Interface edits in a minibinder against Cmr5

The target is the bacterial CRISPR type III-B/RAMP module-associated protein Cmr5.

Target sequence: MNNIEAVISKASFEIVKEKILDENQINKLLGILSTDGVYAMWVYAKSQKDIDEKKLLEKLKEILSIGKPLPNDNYDEYFQSVSEDLPKLLFLKQLLEKTLIYARYHARAMGD

Starting binder sequence: GKTSRQIRLEILIEYVFDYLIEAGPDINVFRAAFELLDAFNNGEELTESEFEKALKKVDDPEEREIVKELFYRLMDL

The predicted pose of the binder on its target:
Amino acid sequence: MNNIEAVISKASFEIVKEKILDENQINKLLGILSTDGVYAMWVYAKSQKDIDEKKLLEKLKEILSIGKPLPNDNYDEYFQSVSEDLPKLLFLKQLLEKTLIYARYHARAMGD
Amino acid sequence: GKTSRQIRLEILIEYVFDYLIEAGPDINVFRAAFELLDAFNNGEELTESEFEKALKKVDDPEEREIVKELFYRLMDL
């Protein structure tokens, strides 16, 4: 049994524990996700030299796999495809928001 | 414009997923839900075969009832 809250909790904790994202990066991703959507957030993350997008994808892969199969290599096509599928896009956006919000709480706690 | 049916579908999707995320079921419930929604959104009527395919992804009896409820609500649109 792998409930959705456990999946979110694991991803959010590991993203911060492994220093894949810091609080400033999490805030930036949340802002872009909220304003511009999932695809824009992905493109922004990929464009940043200080974000290891491959490590980020590894932590998110279970979430990403729920609505569509993961690609072997081509995550650009994956994110383009999911952006054309409204039910899956809305679901993924909610899960990514929750994951980043929980990660922000973790980042704040560790920064103390 | 959106049709009344499309509006009702979007409301159903938002309600169901908000509820399900808070309830915290096994991730296979969401996979089953997407199986039904894929079939529905492709313009096909939902068939008993598609229902059984989605239901097969979920073992827990209570969670199987969630998949059944979604199926019936989609059929009601």
């Amino acid at each position: 049994m792998n409930n959705i809250e456990a999946v979110i909790s694991k991803a959010s904790f590991e993203i911060v524990k492994e220093k894949i994202l810091d609080e400033n990066q999490i805030n930036k991703l949340l802002g872009i996700l909220s304003t511009d959507g999932v695809y824009a957030m992905w493109v922004y993350a990929k464009s940043q030299k200080d974000i290891d997008e491959k490590k980020l994808l590894e932590k998110l892969k279970e979430i990403l796999s729920i609505g569509k199969p993961l690609p072997n290599d081509n995550y650009d096509e994956y994110f383009q495809s999911v952006s054309e599928d409204l039910p899956k896009l809305l679901f993924l956006k909610q899960l990514l928001e929750k994951t980043l919000i929980y990660a922000r709480y973790h980042a704040r706690a560790m920064g103390d | 414009g959106k049709t009344s049916r499309q509006i009702r579908l979007e409301i159903l999707i938002e309600y169901v997923f908000d509820y399900l995320i808070e309830a915290g079921p096994d991730i296979n419930v969401f996979r089953a839900a997407f199986e039904l929604l894929d079939a529905f959104n492709n313009g096909e009527e939902l068939t008993e075969s598609e229902f059984e395919k989605a239901l097969k992804k979920v073992d827990d009896p209570e969670e199987r009832e969630i998949v059944k409820e979604l199926f019936y609500r989609l059929m009601d649109l």

All structures and outcomes here are computed predictions rather than measurements.

1. The short version for I21V+G24I: likely worse binding. Binder I21, in the first helix, lies against target F91, Q94, L95 and K98, while G24, in the following loop, grazes target N3 and I4. The candidate has no reliable bound structure, so lost packing at 21 cannot be separated from crowding at 24. The starting design remains the parent sequence.

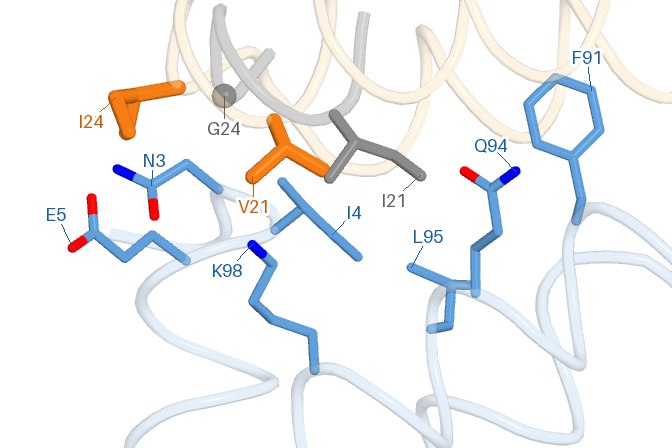
I21V+G24I near target N3, I4, F91, Q94, L95 and K98, with old side chains gray, new ones orange and target residues blue. Here and below, any dashes link polar atoms that lie close in one sampled model; the description keeps to bonds found in a majority of the models.

2. With I27Y+F34L, predicted binding comes out weaker than for the parent sequence. In the binder's second helix, I27 contacts target N2, I4 and I66, and F34 covers target I66, G67, K88 and F91. Tyrosine may be too bulky at 27, but the model cannot place this candidate with confidence. Neither edit is kept.

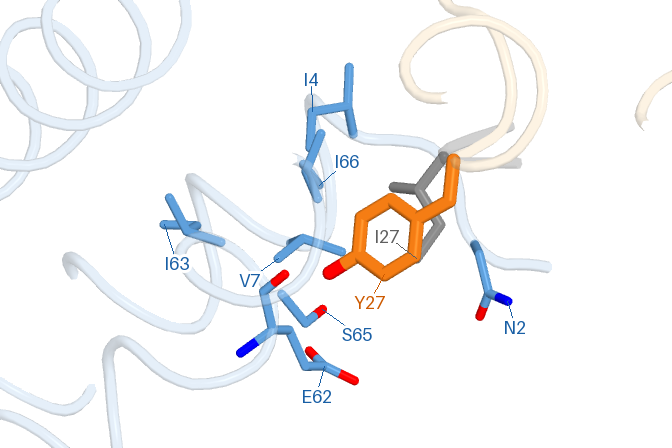
I27Y near target N2, I4, S65 and I66.

3. F17G+I27V+F34L — predicted call: better. Binder V27 keeps the backbone hydrogen bond to target N2, and L34 trades target G67 for P87. Glycine at 17 gives up most of the contact with target F91, while binder I13 gains target L90 and F91 and binder E14 gains a backbone hydrogen bond with target Q94. Smaller side chains may let the helices settle closer, though no single edit can be credited. All three enter the parent sequence.

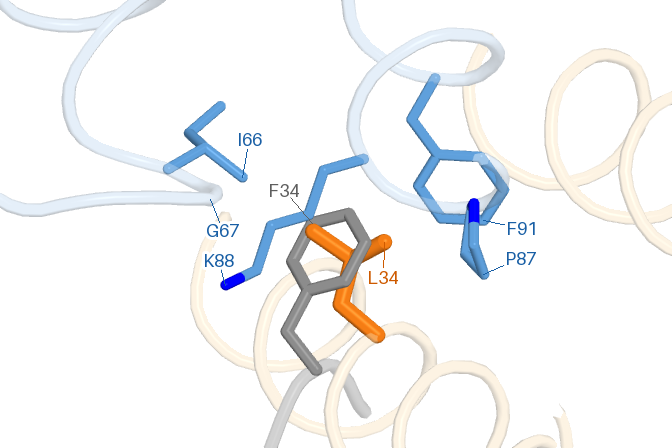
F34L near target I66, G67, P87, K88 and F91.

4. When F30S is introduced, the complex with the target is predicted to be much weaker. Binder F30, in the second helix, sits against a hydrophobic patch formed by target I4, F91 and L95. No dependable binding mode emerges with serine, which is probably too small and polar to cover that patch. F30 stays.

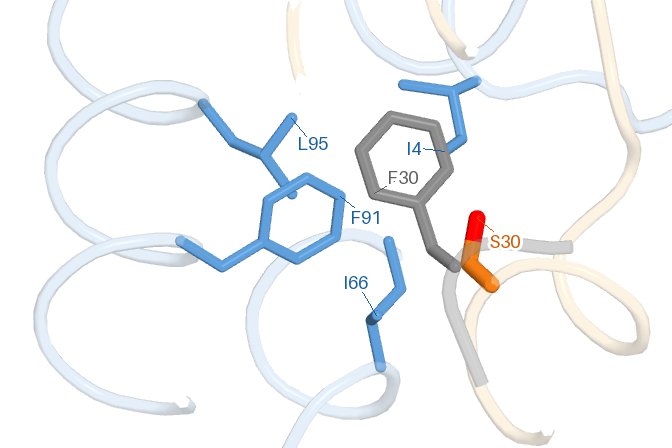
F30S near target I4, I66, F91 and L95.

5. The short version for D26T+D38Y: likely much worse binding. Binder D26, in the loop, touches target M1 and hydrogen-bonds to the backbone of target N2. Binder D38 forms a salt bridge with target K88, although it also lies near the like-charged target D85. The edits remove both carboxylates, but the resulting structure is too uncertain to show which loss matters. Both are dropped.

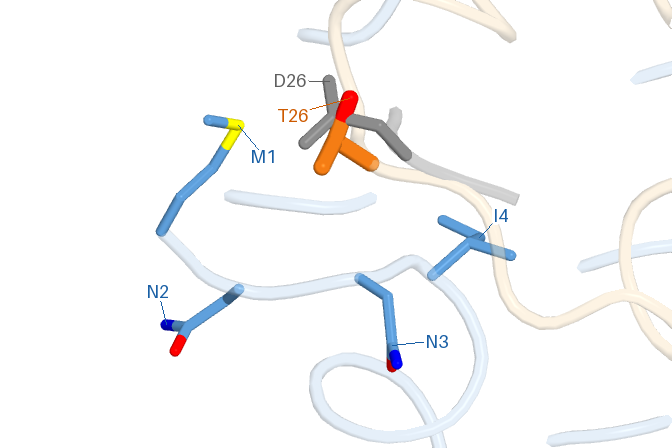
D26T near target M1, N2, N3 and I4.

6. With P25F+F30L, predicted binding comes out about equal to that of the parent sequence. Binder residue 25 keeps its hydrogen bond to target I4, which involves only backbone atoms. Binder L30 still covers target I4, F91 and L95 and adds I66, a contact that binder L34 loses. Leucine appears to be a workable hydrophobic substitute here, but the parent sequence is retained.

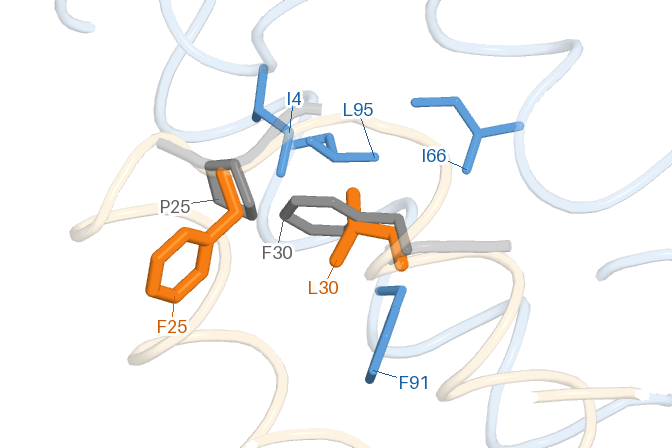
P25F+F30L with target I4, I66, F91 and L95.

7. F30I+R31L+L34V — predicted call: much worse. These second-helix edits alter the binder residues facing target I4, I66, P87, K88, F91 and L95, and no credible complex results. Isoleucine and valine branch close to the backbone, so they may fit the surface or the helix less well, although the individual effects are unresolved. None is kept.

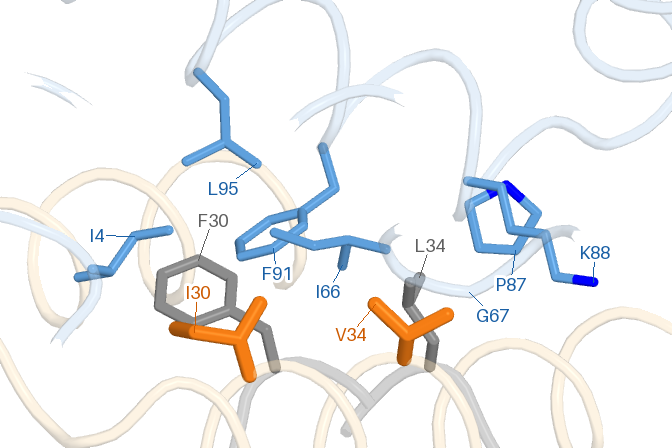
F30I and L34V near target I4, I66, P87, K88, F91 and L95.

8. When P25A+L37Y is introduced, the modelled complex is tighter. Binder A25 preserves the backbone bond to target I4, and Y37 lies on target P87 and F91, as leucine did. Binder V16 and L20 lose contact with target F91, and the salt bridge from binder D38 to target K88 disappears. These contacts do not explain the gain. Both edits are carried forward.

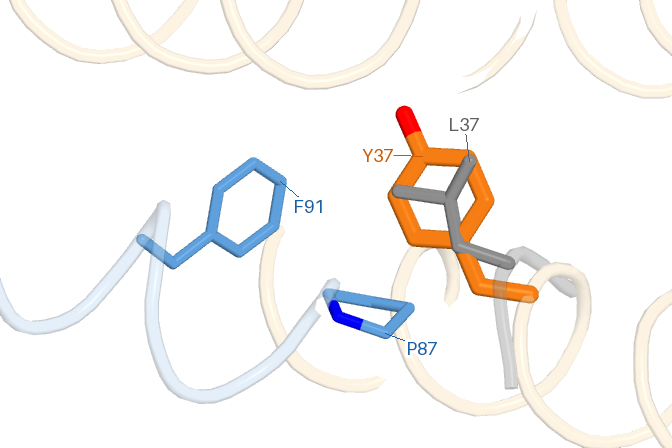
L37Y near target P87 and F91.

9. The short version for E10R: likely better binding. Early in the binder's first helix, glutamate touches target L86, whereas arginine reaches both L86 and L90. Binder E14 also gains target L90, while binder V27 loses target I4. No new salt bridge appears, so the benefit may come from arginine's longer aliphatic stem lying across the leucines. R10 joins the parent sequence.

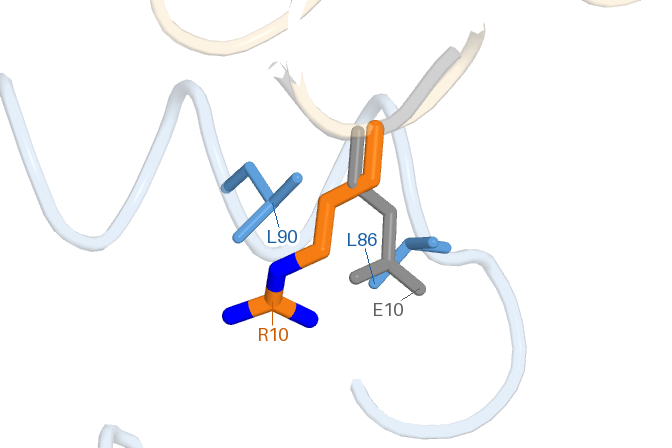
E10R near target L86 and L90.

10. With Y37L, predicted binding comes out stronger than for the parent sequence. The restored leucine contacts the same target residues, P87 and F91. Binder I13 gains target L86 and binder V16 regains target F91, although binder E14 loses target L90. The smaller side chain may let its neighbors seat better, which suggests that the gain in candidate 8 owed more to P25A. L37 is kept.

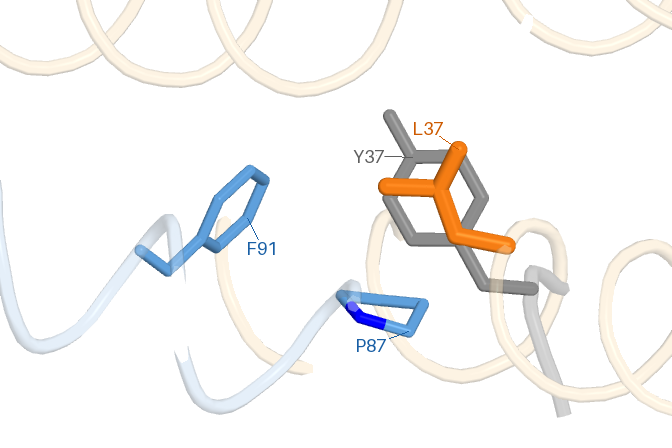
Y37L near target P87 and F91.

11. D18E+L34F — predicted call: much worse. Binder residue 18 only brushes target Q94 with either acidic side chain. Phenylalanine at 34 again trades target P87 for G67, and binder I13 loses target L86. This is consistent with a preference for leucine at 34, but a cost from D18E cannot be excluded. Both edits are discarded.

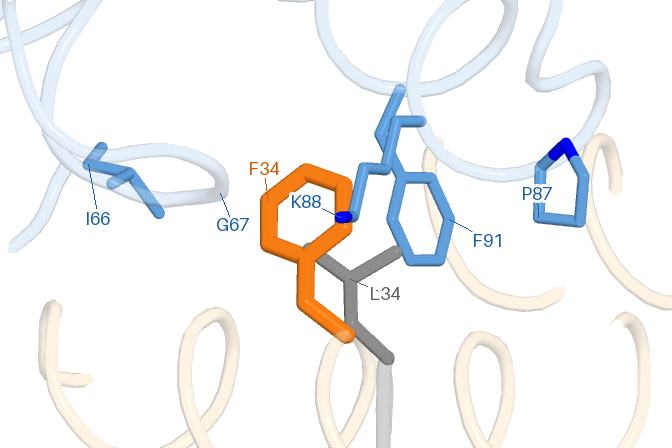
L34F near target I66, G67, P87, K88 and F91.

12. When V16Y+L34W is introduced, the complex is expected to be much weaker. Binder V16 and L34 both contact target F91, from different helices. Large aromatic rings at these positions could overfill the space around it, though the model gives no trustworthy arrangement in which to check this. The parent sequence is unchanged.

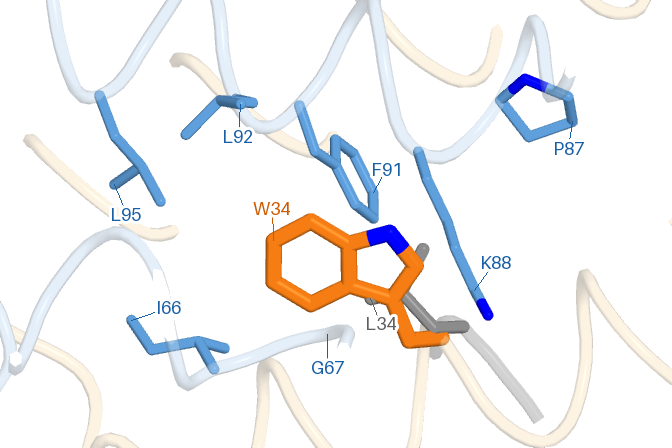
L34W near target I66, P87, K88, F91 and L95.

13. The short version for Q6R+D18S: likely better binding. Binder residue 6 has no lasting contact with the target before or after the edit. Binder S18 forms a backbone hydrogen bond with target Q94, which aspartate only grazed, while binder V27 loses its packing against target N2. The new bond is a plausible source of the gain, but an indirect effect of R6 remains possible. Both edits are adopted.

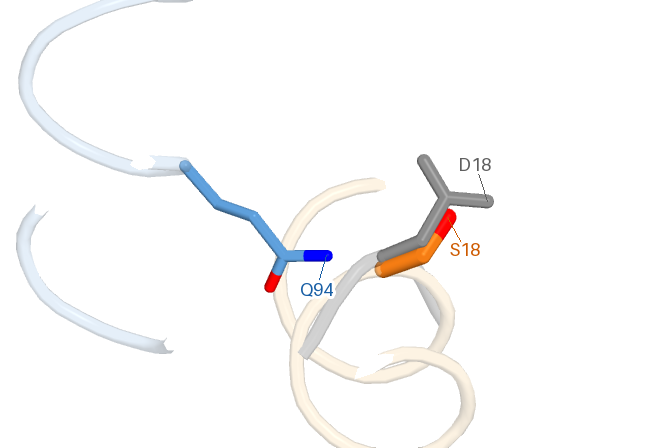
D18S near target Q94.

14. With A33Y, predicted binding comes out far weaker than for the parent sequence. Binder A33, in the second helix, rests directly against target F91. Tyrosine leaves the candidate without a well-defined binding mode, suggesting that a space suited to a methyl group cannot take a ring. A33 stays.

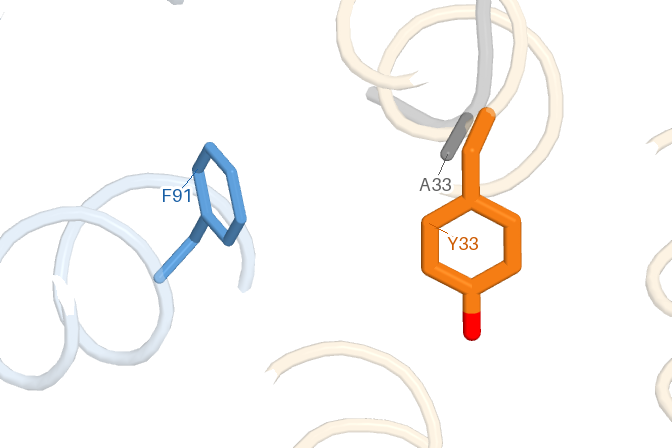
A33Y near target F91.

15. F30Y+L34S — predicted call: much worse. One edit adds a hydroxyl where the binder meets target I4, F91 and L95. The other removes the leucine covering target I66, P87, K88 and F91. Either could disrupt this largely nonpolar contact, and the predicted structure is too unreliable to distinguish them. Neither is kept.

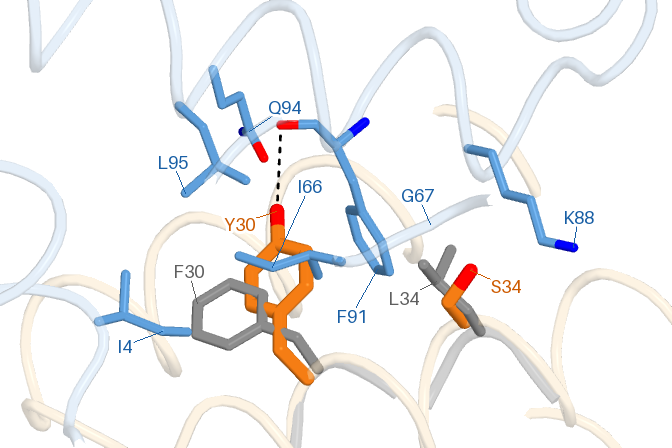
F30Y+L34S near target I4, I66, K88, F91 and L95.

16. When I21Y+G24K+F30L is introduced, the modelled complex is much weaker. Binder Y21 leaves target Q94 and L95 for I4, E5 and I8, and hydrogen-bonds to target Y102. Binder K24 forms a salt bridge with target E5, but the bridge from binder E22 to target K98 is lost. L30 makes the same contacts as in candidate 6, so the cost more likely lies at 21 or 24, despite their new polar bonds. All three edits are rejected.

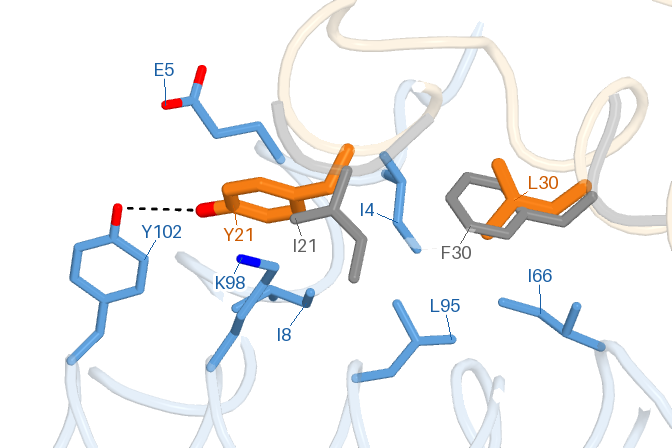
I21Y and F30L near target I4, E5, I8, L95, K98 and Y102.

17. The short version for D26T: likely much worse binding. Binder T26 touches target N2 but loses aspartate's hydrogen bond to that residue's backbone and its contact with target M1. Binder S18 and I21 also lose target Q94, and binder R10 comes near the like-charged target K93. Aspartate thus appears to help position the whole binder, and its loss may also explain candidate 5. D26 stays.

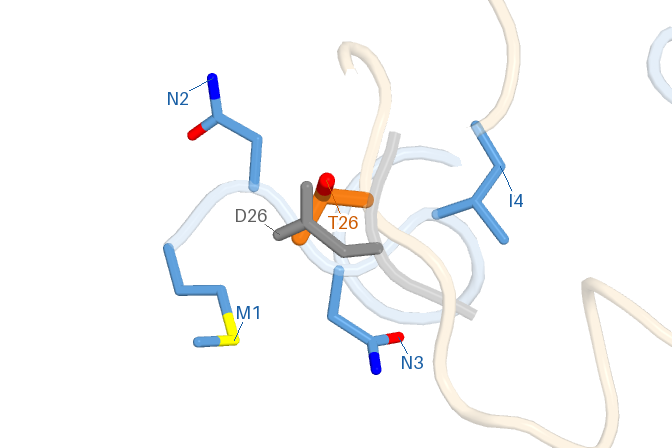
D26T near target M1, N2, N3 and I4.

18. With E22Q+A25L, predicted binding comes out far weaker than for the parent sequence. Neutral glutamine at binder position 22 loses the salt bridge to target K98, while binder L25 keeps the backbone bond to target I4. Because bulky phenylalanine is tolerated at 25 in candidate 6, the lost charge is the likelier cause, though it is not tested alone. Both edits are dropped.

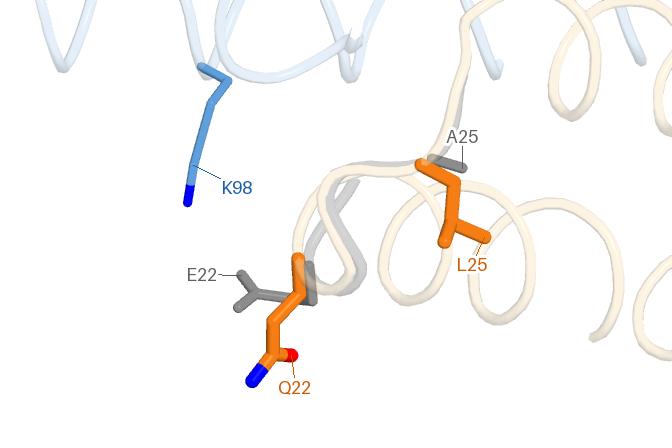
E22Q+A25L with target K98.

The best design is candidate 13, which carries Q6R+E10R+F17G+D18S+P25A+I27V+F34L. It has a confidently modelled interface and is predicted to bind far better than the starting design.

Final binder sequence: GKTSRRIRLRILIEYVGSYLIEAGADVNVFRAALELLDAFNNGEELTESEFEKALKKVDDPEEREIVKELFYRLMDL

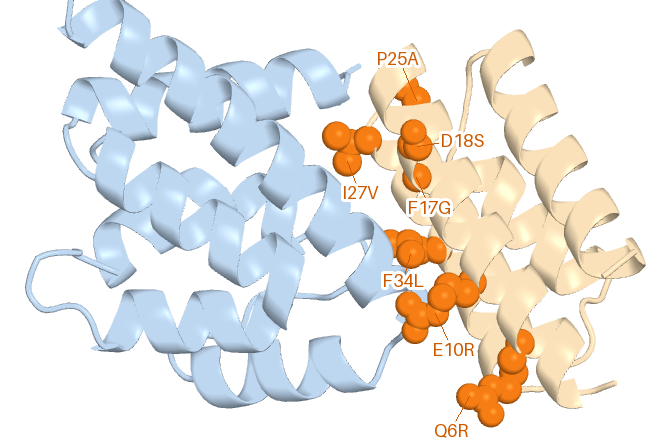
The final complex, with the target pale blue, the binder pale orange and side chains that differ from the start shown as orange spheres.

The predictions favor a close hydrophobic fit around target F91, supplied by binder I13, V16, F30, A33, L34 and L37. Position 30 needs a sizeable nonpolar side chain, phenylalanine or possibly leucine. Position 33 suits alanine, and leucine fares best at 34 and 37. At the edges, binder R10 covers target L90 and binder I21 lies on target Q94, L95 and K98.

The favored polar contacts are binder D26 with the backbone of target N2, binder E22 with target K98, and binder E14 and S18 with target Q94. The backbones of binder A25 and V27 also bond to the target's N-terminal segment.

The predictions argue against serine at 30, tyrosine at 33 and threonine at 26. With less certainty, because the edits come in combination, they also disfavor neutralizing E22, replacing I21 or G24, and putting aromatic or smaller side chains at 34.